# Fitting an antibody to a barstar-like surface

A small β-sheet, the helix beside it and a trailing loop make up the surface this antibody Fv covers. They belong to a barstar (barnase inhibitor) domain-containing protein from Eubacteriales. Every structure and binding effect here is computed rather than measured, and may be mistaken.

Target: MKLLLLDMNEMESEEAVHNYLMEKLAFPDYYGKNLDALSDMLTDGAAGNVCVELVRCTALDAPVKKFEAKLETVLEDAAQTVEERDGKFYAVFAGFEPLEPSSMWG

Starting design: VH: QVQLVESGGGVVQPGGSLRLSCAASGFDFEVLNMHWVRQVPGKGLEWVAIIRPVEGTKYYADSVQGRFTISRDNSKKTLFLRMNSLRAEDTAVYYCAKEPNGRQVFDYWGQGTLVTVSS VL: DIQMTQSPSTLSASVGDRVTITCRASQGIDDYLAWYQQKPGKAPKLLIYKASNLESGVPSRFSGSGSGTEFTLTITSLQPEDFATYYCQQYYGGYTFGQGTKVEIK

Computed backbone of the complex, before any changes:
Amino acid sequence: MKLLLLDMNEMESEEAVHNYLMEKLAFPDYYGKNLDALSDMLTDGAAGNVCVELVRCTALDAPVKKFEAKLETVLEDAAQTVEERDGKFYAVFAGFEPLEPSSMWG
Amino acid sequence: QVQLVESGGGVVQPGGSLRLSCAASGFDFEVLNMHWVRQVPGKGLEWVAIIRPVEGTKYYADSVQGRFTISRDNSKKTLFLRMNSLRAEDTAVYYCAKEPNGRQVFDYWGQGTLVTVSS
Amino acid sequence: DIQMTQSPSTLSASVGDRVTITCRASQGIDDYLAWYQQKPGKAPKLLIYKASNLESGVPSRFSGSGSGTEFTLTITSLQPEDFATYYCQQYYGGYTFGQGTKVEIK
């Protein structure tokens, strides 16, 4: 099981997110870099057995917030679809926790 | 069948320590968010802590930050809550709770373990 | 912190009644809202997620609606097993519960 952190606080754009996912999940060169293409990649097994942890952007006015909401829906739907087919794709979300991550303190 | 079973509750004095355990079975424990949620008897619910699967990142409610530590042992499918510097206001039933895949809600809860902090 | 306020705190009803419970958020939370049922001495049980989606195995007499700051849980024909305390919970930023609504026999 591959564990992938997708920290939206480190993403400047929709394209940056697609480039990150393509690189880390080894999507083929013909990957369309849109949410429909992502849904196809996740549900057709192109990512393999993976858990994606999405950390939501804390800045509510960030340009990426609209895309983030759509991305969450795609990941949630893909997780349900793959689970119904006895596949292994996990989506895990973090809320808008205002505190520093506890892993830095202990 | 998903099961979550808490243990380790009891009576302690203020300033004391306890460690709670939650034995998990029936799901892929290691790839999901796990939580502790507490409830003062006869009162409402308060979220306490989360531990996430990637890098084991942890977050705490302000009320317990610096005093409580959430941890997990994936090989034993066990969630822990170490409670130090206990106060009277920490008296509650403590539940462990799981998220389902792809959703940030609590689909299964244990039956809870009572912690009483009193002199 | 996002505060969740439920109303009423207590409601008396008879079997067969239609009951409505309201939950208000201190800021917009889109549809990141869940509803739980809790009976005395038992753990909470998930009823609704994402404001309006019925959890598997929950009777269809339960429904949820709302977005933004105002949300409702409706029970269209109250059954004897529905006398319980109901909690809303936001998961837009952190995890915050309402104070609960106790549904009692009239």
């Amino acid at each position: 099981m591959k564990l992938l952190l997708l920290d939206m606080n480190e993403m400047e754009s929709e394209e940056a997110v697609h480039n990150y996912l393509m690189e880390k999940l080894a999507f083929p060169d013909y990957y369309g870099k849109n949410l429909d293409a992502l849904s196809d990649m996740l549900t057709d097994g192109a990512a393999g057995n993976v858990c994606v942890e999405l950390v939501r952007c804390t800045a509510l006015d960030a340009p990426v917030k609209k895309f983030e909401a759509k991305l969450e829906t795609v990941l949630e739907d893909a997780a349900q679809t793959v689970e119904e087919r006895d596949g292994k794709f996990y989506a895990v979300f973090a809320g808008f926790e205002p505190l520093e991550p506890s892993s830095m303190w202990g | 069948q998903v099961q979550l079973v808490e243990s380790g509750g009891g009576v302690v004095q203020p300033g004391g320590s306890l460690r709670l355990s939650c034995a998990a079975s029936g799901f892929d424990f290691e790839v999901l968010n796990m939580h502790w949620v507490r409830q003062v008897p006869g009162k409402g619910l308060e979220w306490v802590a989360i531990i996430r699967p990637v890098e084991g990142t942890k977050y705490y409610a302000d009320s317990v930050q610096g005093r409580f530590t959430i941890s997990r042992d994936n090989s034993k499918k066990t969630l822990f809550l170490r409670m130090n510097s206990l106060r009277a206001e920490d008296t509650a039933v403590y539940y462990c709770a799981k998220e389902p895949n792809g959703r940030q809600v609590f689909d299964y809860w244990g039956q809870g373990t009572l912690v009483t902090v009193s002199s | 912190d996002i505060q969740m306020t439920q109303s009423p705190s207590t409601l008396s009803a008879s079997v067969g009644d239609r009951v409505t419970i309201t939950c208000r958020a201190s800021q917009g939370i889109d549809d990141y809202l869940a509803w739980y049922q809790q009976k005395p001495g038992k753990a909470p049980k998930l009823l609704i997620y994402k404001a309006s989606n019925l959890e598997s195995g929950v009777p269809s007499r339960f429904s949820g609606s709302g977005s933004g700051t105002e949300f409702t849980l409706t029970i269209t024909s109250l059954q004897p097993e529905d006398f319980a305390t109901y909690y809303c919970q936001q998961y837009y930023g952190g995890y915050t519960f309402g104070q609960g609504t106790k549904v009692e026999i009239k």

Numbering is sequential along each chain. Binder residues are marked VH or VL, and unmarked residues belong to the target. Each candidate is built on the running best and compared with it.

## The sheet and its borders

Problem: Does VH Gln104Glu, together with VL Glu55Gln, strengthen or weaken the complex with the target?

Solution: It is predicted to strengthen it, and both substitutions carry forward. In CDR-H3, VH Gln104 hydrogen-bonds to the target's Arg56 and rests against Phe93. Glutamate, similar in shape but negative, keeps the packing and turns the hydrogen bond into a salt bridge. VL position 55, in CDR-L2, has no lasting contact either way. The charge pair is a plausible explanation, though neither substitution is tested alone.

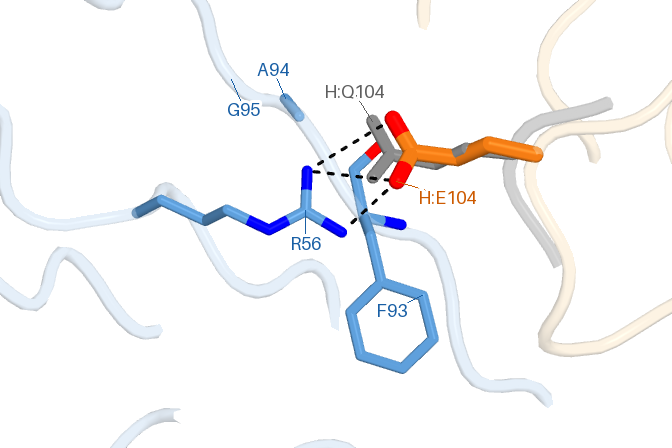
VH Gln104Glu, with the old side chain gray, the new one orange, and target Arg56, Phe93, Ala94 and Gly95 blue. Dashes in these pictures mark polar contacts in a single prediction; the text follows the consensus of the predictions, so the two can differ.

Problem: In which direction does VH Asn33Trp push binding?

Solution: Sharply downward, by prediction. This CDR-H1 asparagine hydrogen-bonds to the backbone of Phe93. With tryptophan, the antibody cannot be placed reliably, so its new contacts are unknown. The large ring probably cannot fit where the small amide does.

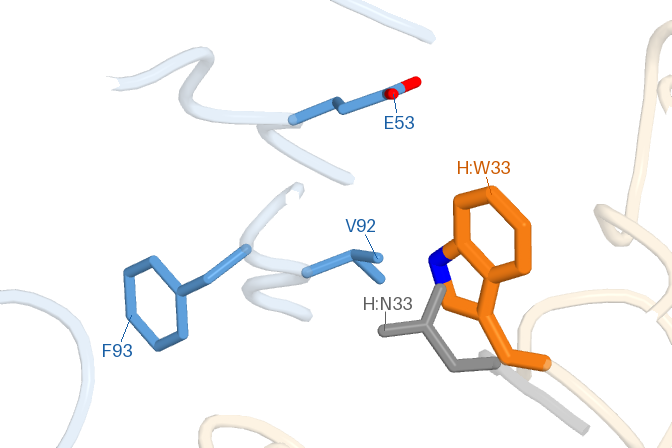
VH Asn33Trp with target Glu53, Val92 and Phe93.

Problem: Is the candidate with VH Val31Ile and VL Tyr32Phe a poorer binder than the running best?

Solution: Yes, it is modelled as poorer. In CDR-H1, VH Val31 touches Cys51 and Tyr90, while the larger isoleucine touches Met1 and Tyr90. In CDR-L1, VL Tyr32 loses its hydroxyl and its hydrogen bond to Glu72. The antibody also shifts, and either substitution could be responsible.

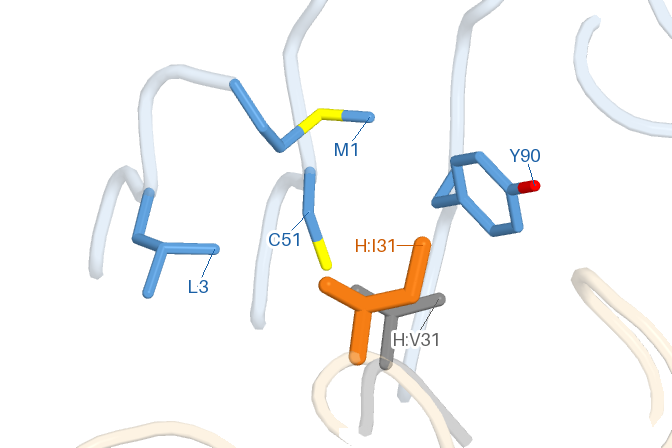
VH Val31Ile with target Met1, Leu3, Cys51 and Tyr90.

Problem: After VH Asn101Pro and VL Tyr32Asn, does the antibody bind more or less avidly?

Solution: Far less avidly, the prediction suggests. VH Asn101, in CDR-H3, hydrogen-bonds to the backbone of Phe89 and Ala91 and lies against Tyr90, while VL Tyr32 bonds to Glu72. No trustworthy arrangement emerges for this candidate. Proline donates no hydrogen bonds and constrains the loop, which could explain the loss, but the VL substitution may contribute.

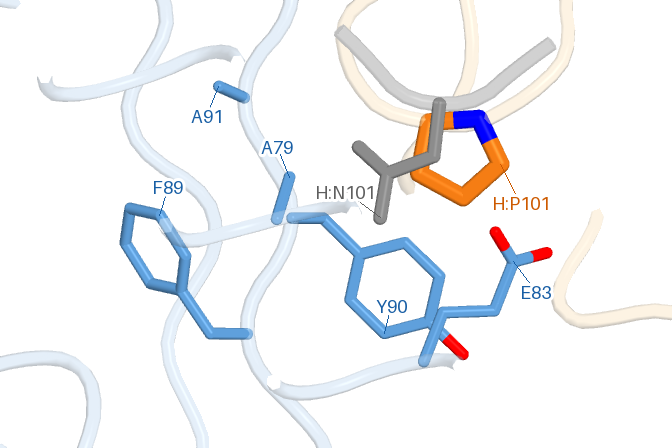
VH Asn101Pro with target Phe89, Tyr90 and Ala91.

Problem: Do VH Asp28Lys and VL Gly93Ser strengthen or weaken the complex?

Solution: They strengthen the modelled complex, and both join the running best. In CDR-H1, VH position 28 gives up a salt bridge to Lys88 and a hydrogen bond to Tyr90, and the long lysine lies against Met1 and Tyr90. In CDR-L3, where glycine makes no stable contact, VL Ser93 hydrogen-bonds to the backbone of Glu97 and touches Leu99. VH Asn101 also gains a bond to Glu83. Together, the gains apparently outweigh the lost charge pair.

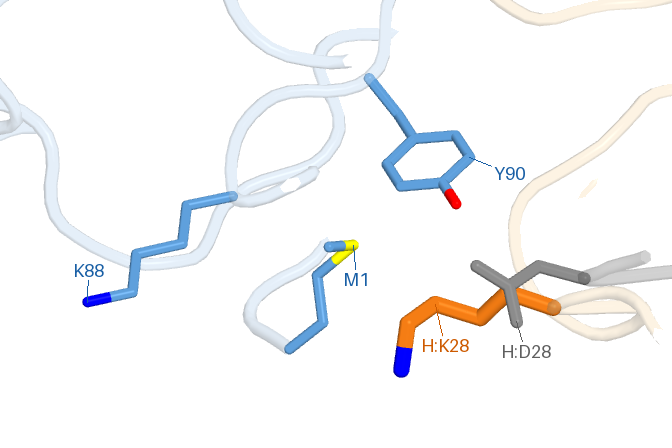
VH Asp28Lys with target Met1, Lys88 and Tyr90.

## CDR-H3 between strand and helix

Problem: In which direction does VH Asn101Arg push binding?

Solution: Predicted binding falls steeply. Arginine keeps the backbone bond to Phe89 and reaches the backbone of Ala79 and Gly87, but loses asparagine's hydrogen bonds to Ala91 and Glu83. The antibody moves, and VH Asn33 lets go of Phe93. The longer side chain seems to find partners at the expense of the surrounding fit.

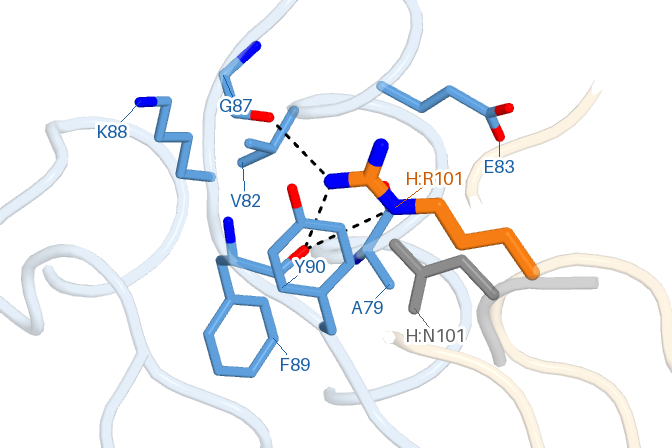
VH Asn101Arg with target Ala79, Glu83, Gly87, Phe89 and Tyr90.

Problem: Is the candidate with VH Asn101Gln and VH Gly102Arg a poorer binder than the running best?

Solution: Yes, it is predicted to be much poorer. Glutamine retains only the bond to Glu83. Arginine settles against the helix at Glu76, Ala79 and Gln80 and forms a salt bridge with Glu83, but glycine's backbone-to-backbone bond with Ala91 disappears as the antibody shifts. Helix contacts appear to be a poor exchange for bonds to the strand.

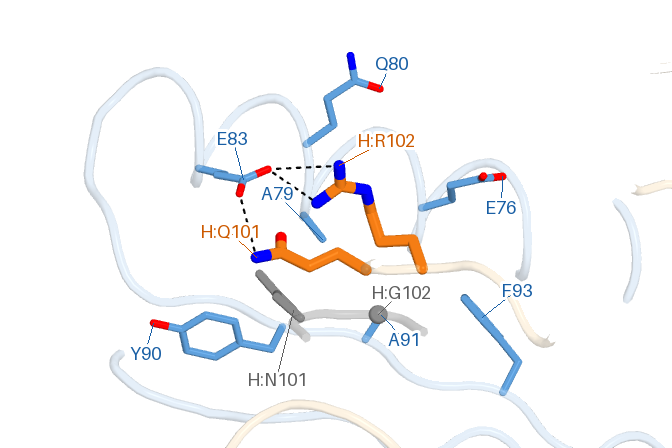
VH Asn101Gln and VH Gly102Arg with target Glu76, Gln80, Glu83 and Ala91.

Problem: After VH Asn101Ser and VL Ser93Thr, does the antibody bind more or less avidly?

Solution: Less avidly, by prediction. VH Ser101 keeps Ala91 and Tyr90 and bonds to Gln80 through its backbone, but loses Ala79, Glu83 and Phe89. VL Thr93 preserves the contacts with Glu97 and Leu99, although neighbouring VL Tyr92 leaves Leu99. Serine may be too short to bridge asparagine's partners, but the two effects cannot be separated.

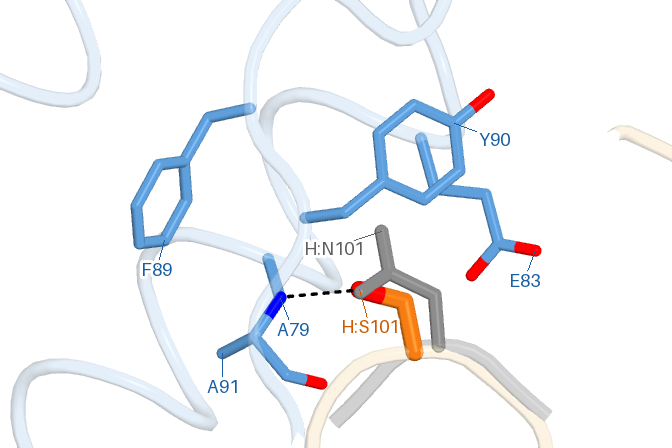
VH Asn101Ser with target Ala79, Glu83, Phe89 and Ala91.

Problem: Does VH Glu104Lys strengthen or weaken the complex?

Solution: It greatly weakens the computed complex. Lysine still touches Phe93 and adds Phe96, but the salt bridge to Arg56 is gone. The antibody shifts, and several VL contacts with the trailing loop break. With glutamine and glutamate both able to bond to Arg56, repulsion between positive charges is the likely trouble.

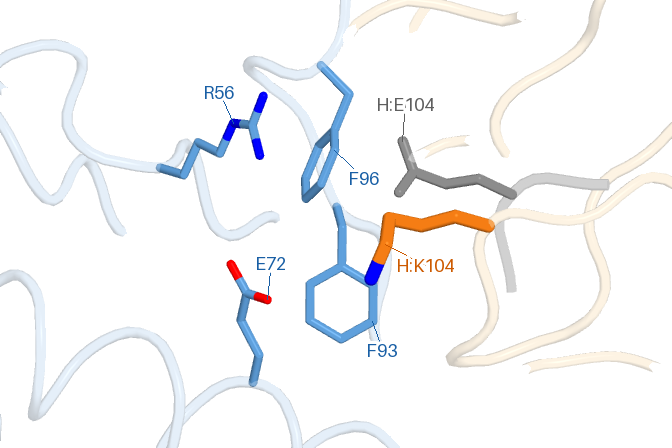
VH Glu104Lys with target Arg56, Glu72, Phe93 and Phe96.

## VL and the trailing loop

Problem: In which direction do VL Tyr49Gln and VL Ser93Ile push binding?

Solution: Far downward, in the prediction. The framework residue VL Tyr49 only grazes Gln80, while VL Ser93 holds Glu97 and Leu99. Neither replacement keeps a stable contact, and the antibody moves, taking VL Ile2 and VL Gln27 off Leu99. Isoleucine lacks the hydroxyl shared by serine and threonine, a possible cause, though the framework substitution may matter too.

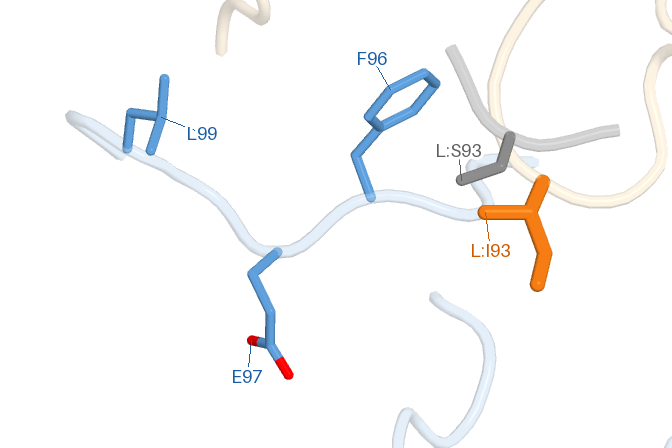
VL Ser93Ile with target Phe96, Glu97 and Leu99.

Problem: Is the VL Gln27Tyr candidate a poorer binder than the running best?

Solution: No, it is predicted to bind better, and it becomes the running best. This CDR-L1 glutamine touches only Leu99. Tyrosine keeps that contact, lies against Glu100 and hydrogen-bonds to its backbone. A broad ring with a polar tip probably suits this loop's mix of greasy surface and exposed backbone.

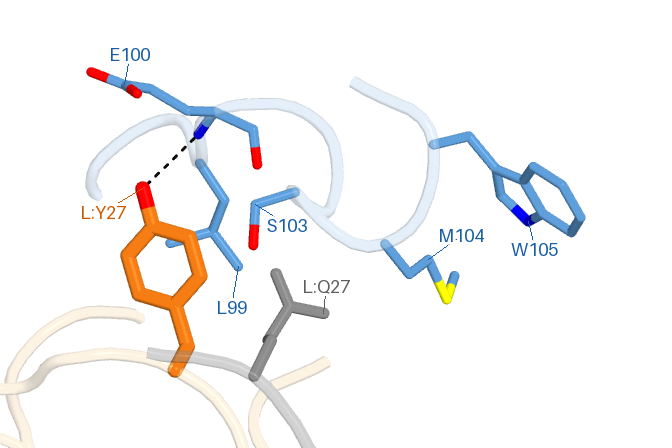
VL Gln27Tyr with target Leu99, Glu100, Met104 and Trp105.

## The sheet face and CDR-L3

Problem: After VH Leu32Tyr and VH Glu55Lys, does the antibody bind more or less avidly?

Solution: It is expected to bind less avidly. In CDR-H1, tyrosine meets Tyr90 just as leucine does. In CDR-H2, glutamate only brushes Leu5, whereas lysine rests on it and bonds to Glu53 through its own backbone. Elsewhere, VH Asn101 loses its bond to Glu83. That may matter, since the local contacts do not explain the decline.

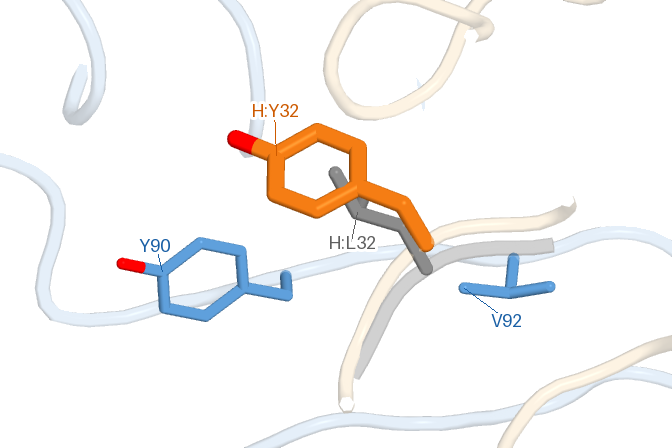
VH Leu32Tyr with target Tyr90 and Val92.

Problem: Does VL Tyr92Phe strengthen or weaken the complex?

Solution: Neither, as predicted binding is about the same, and tyrosine stays. Both rings lie against Glu97 and Leu99, suggesting that the hydroxyl adds little at this CDR-L3 position.

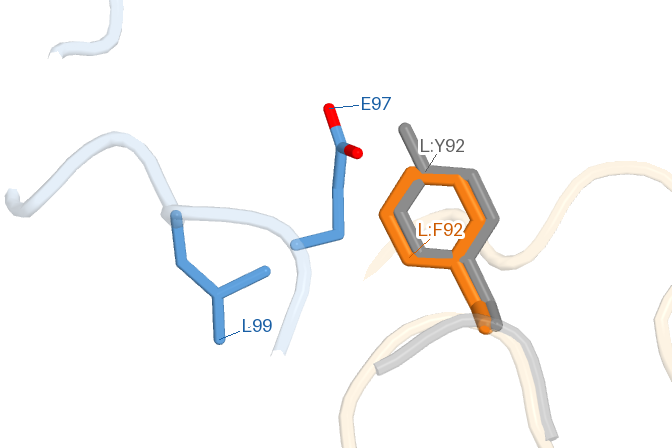
VL Tyr92Phe with target Glu97 and Leu99.

Problem: In which direction do VH Pro53Gly and VH Glu55Val push binding?

Solution: Downward, as computed. Glycine loses proline's contact with Val92. Valine trades a glancing touch on Leu5 for packing and a backbone hydrogen bond with Glu53, while VH Val54 slips off Leu3. A more flexible CDR-H2 could be the cause, though neither substitution is isolated.

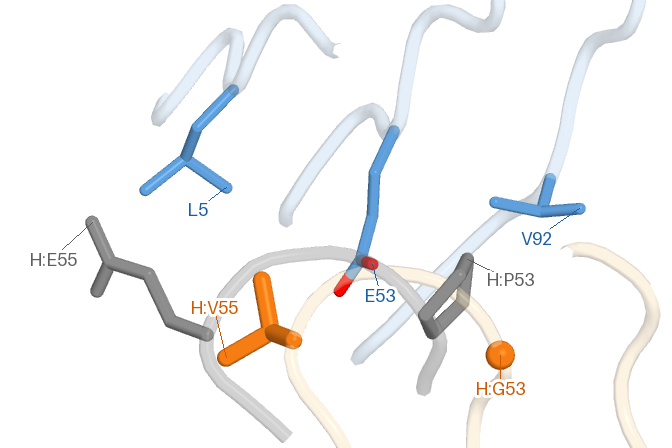
VH Pro53Gly and VH Glu55Val with target Leu5, Glu53 and Val92.

Problem: Is the candidate with VH Arg52Lys and VH Pro53Arg a poorer binder than the running best?

Solution: Yes, it is predicted to be poorer. VH Lys52 keeps Ala94 and bonds to the backbone of Phe93, but loses the salt bridge to Glu53. VH Arg53 takes over that bridge, keeps Val92, touches Cys51 and bonds to the backbone of Leu4. These contacts leave the result unexplained, although losing proline's rigidity would fit both replacements at this position.

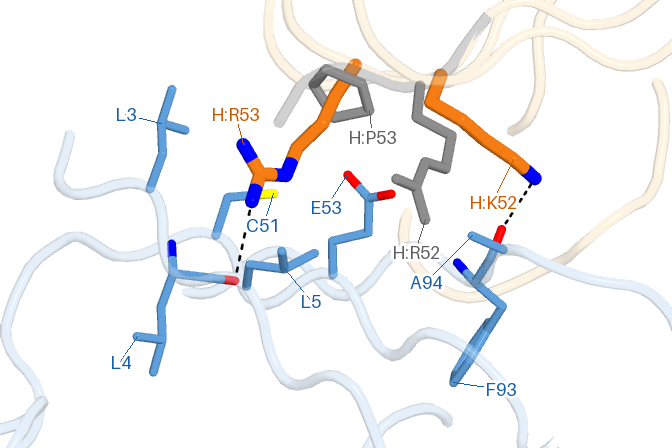
VH Arg52Lys and VH Pro53Arg with target Leu4, Cys51, Glu53, Phe93 and Ala94.

## The whole interface

The best design carries VH Asp28Lys, VH Gln104Glu, VL Gln27Tyr, VL Glu55Gln and VL Gly93Ser. It is predicted to bind far better than the start, with a confidently modelled interface.

Final design: VH: QVQLVESGGGVVQPGGSLRLSCAASGFKFEVLNMHWVRQVPGKGLEWVAIIRPVEGTKYYADSVQGRFTISRDNSKKTLFLRMNSLRAEDTAVYYCAKEPNGREVFDYWGQGTLVTVSS VL: DIQMTQSPSTLSASVGDRVTITCRASYGIDDYLAWYQQKPGKAPKLLIYKASNLQSGVPSRFSGSGSGTEFTLTITSLQPEDFATYYCQQYYSGYTFGQGTKVEIK

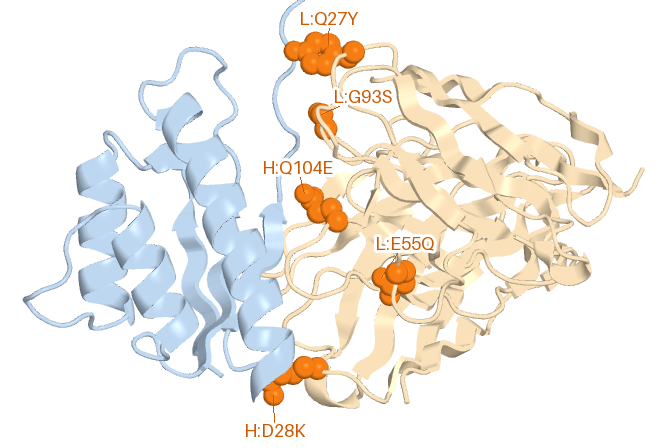
The final complex, with the target pale blue, the binder pale orange and side chains that differ from the start as orange spheres.

The predictions favor a binder that holds the target's strand backbone through compact residues: VH Asn33, VH Asn101 and VH Gly102. Around them, they favor complementary charges, with VH Glu104 facing Arg56 and, less certainly, VH Arg52 facing Glu53. VH Lys28 and the nonpolar VH Val31, VH Leu32 and VH Pro53 cover the sheet near Tyr90 and Val92, although their evidence comes from paired substitutions.

Along the trailing loop, the favored side chains are tyrosine at VL position 27, an aromatic ring at VL position 92 and probably a small hydroxyl-bearing residue at VL position 93. The predictions discourage bulk at the backbone-binding positions, positive charge beside Arg56, and new contacts that come at the cost of hydrogen bonds to the strand.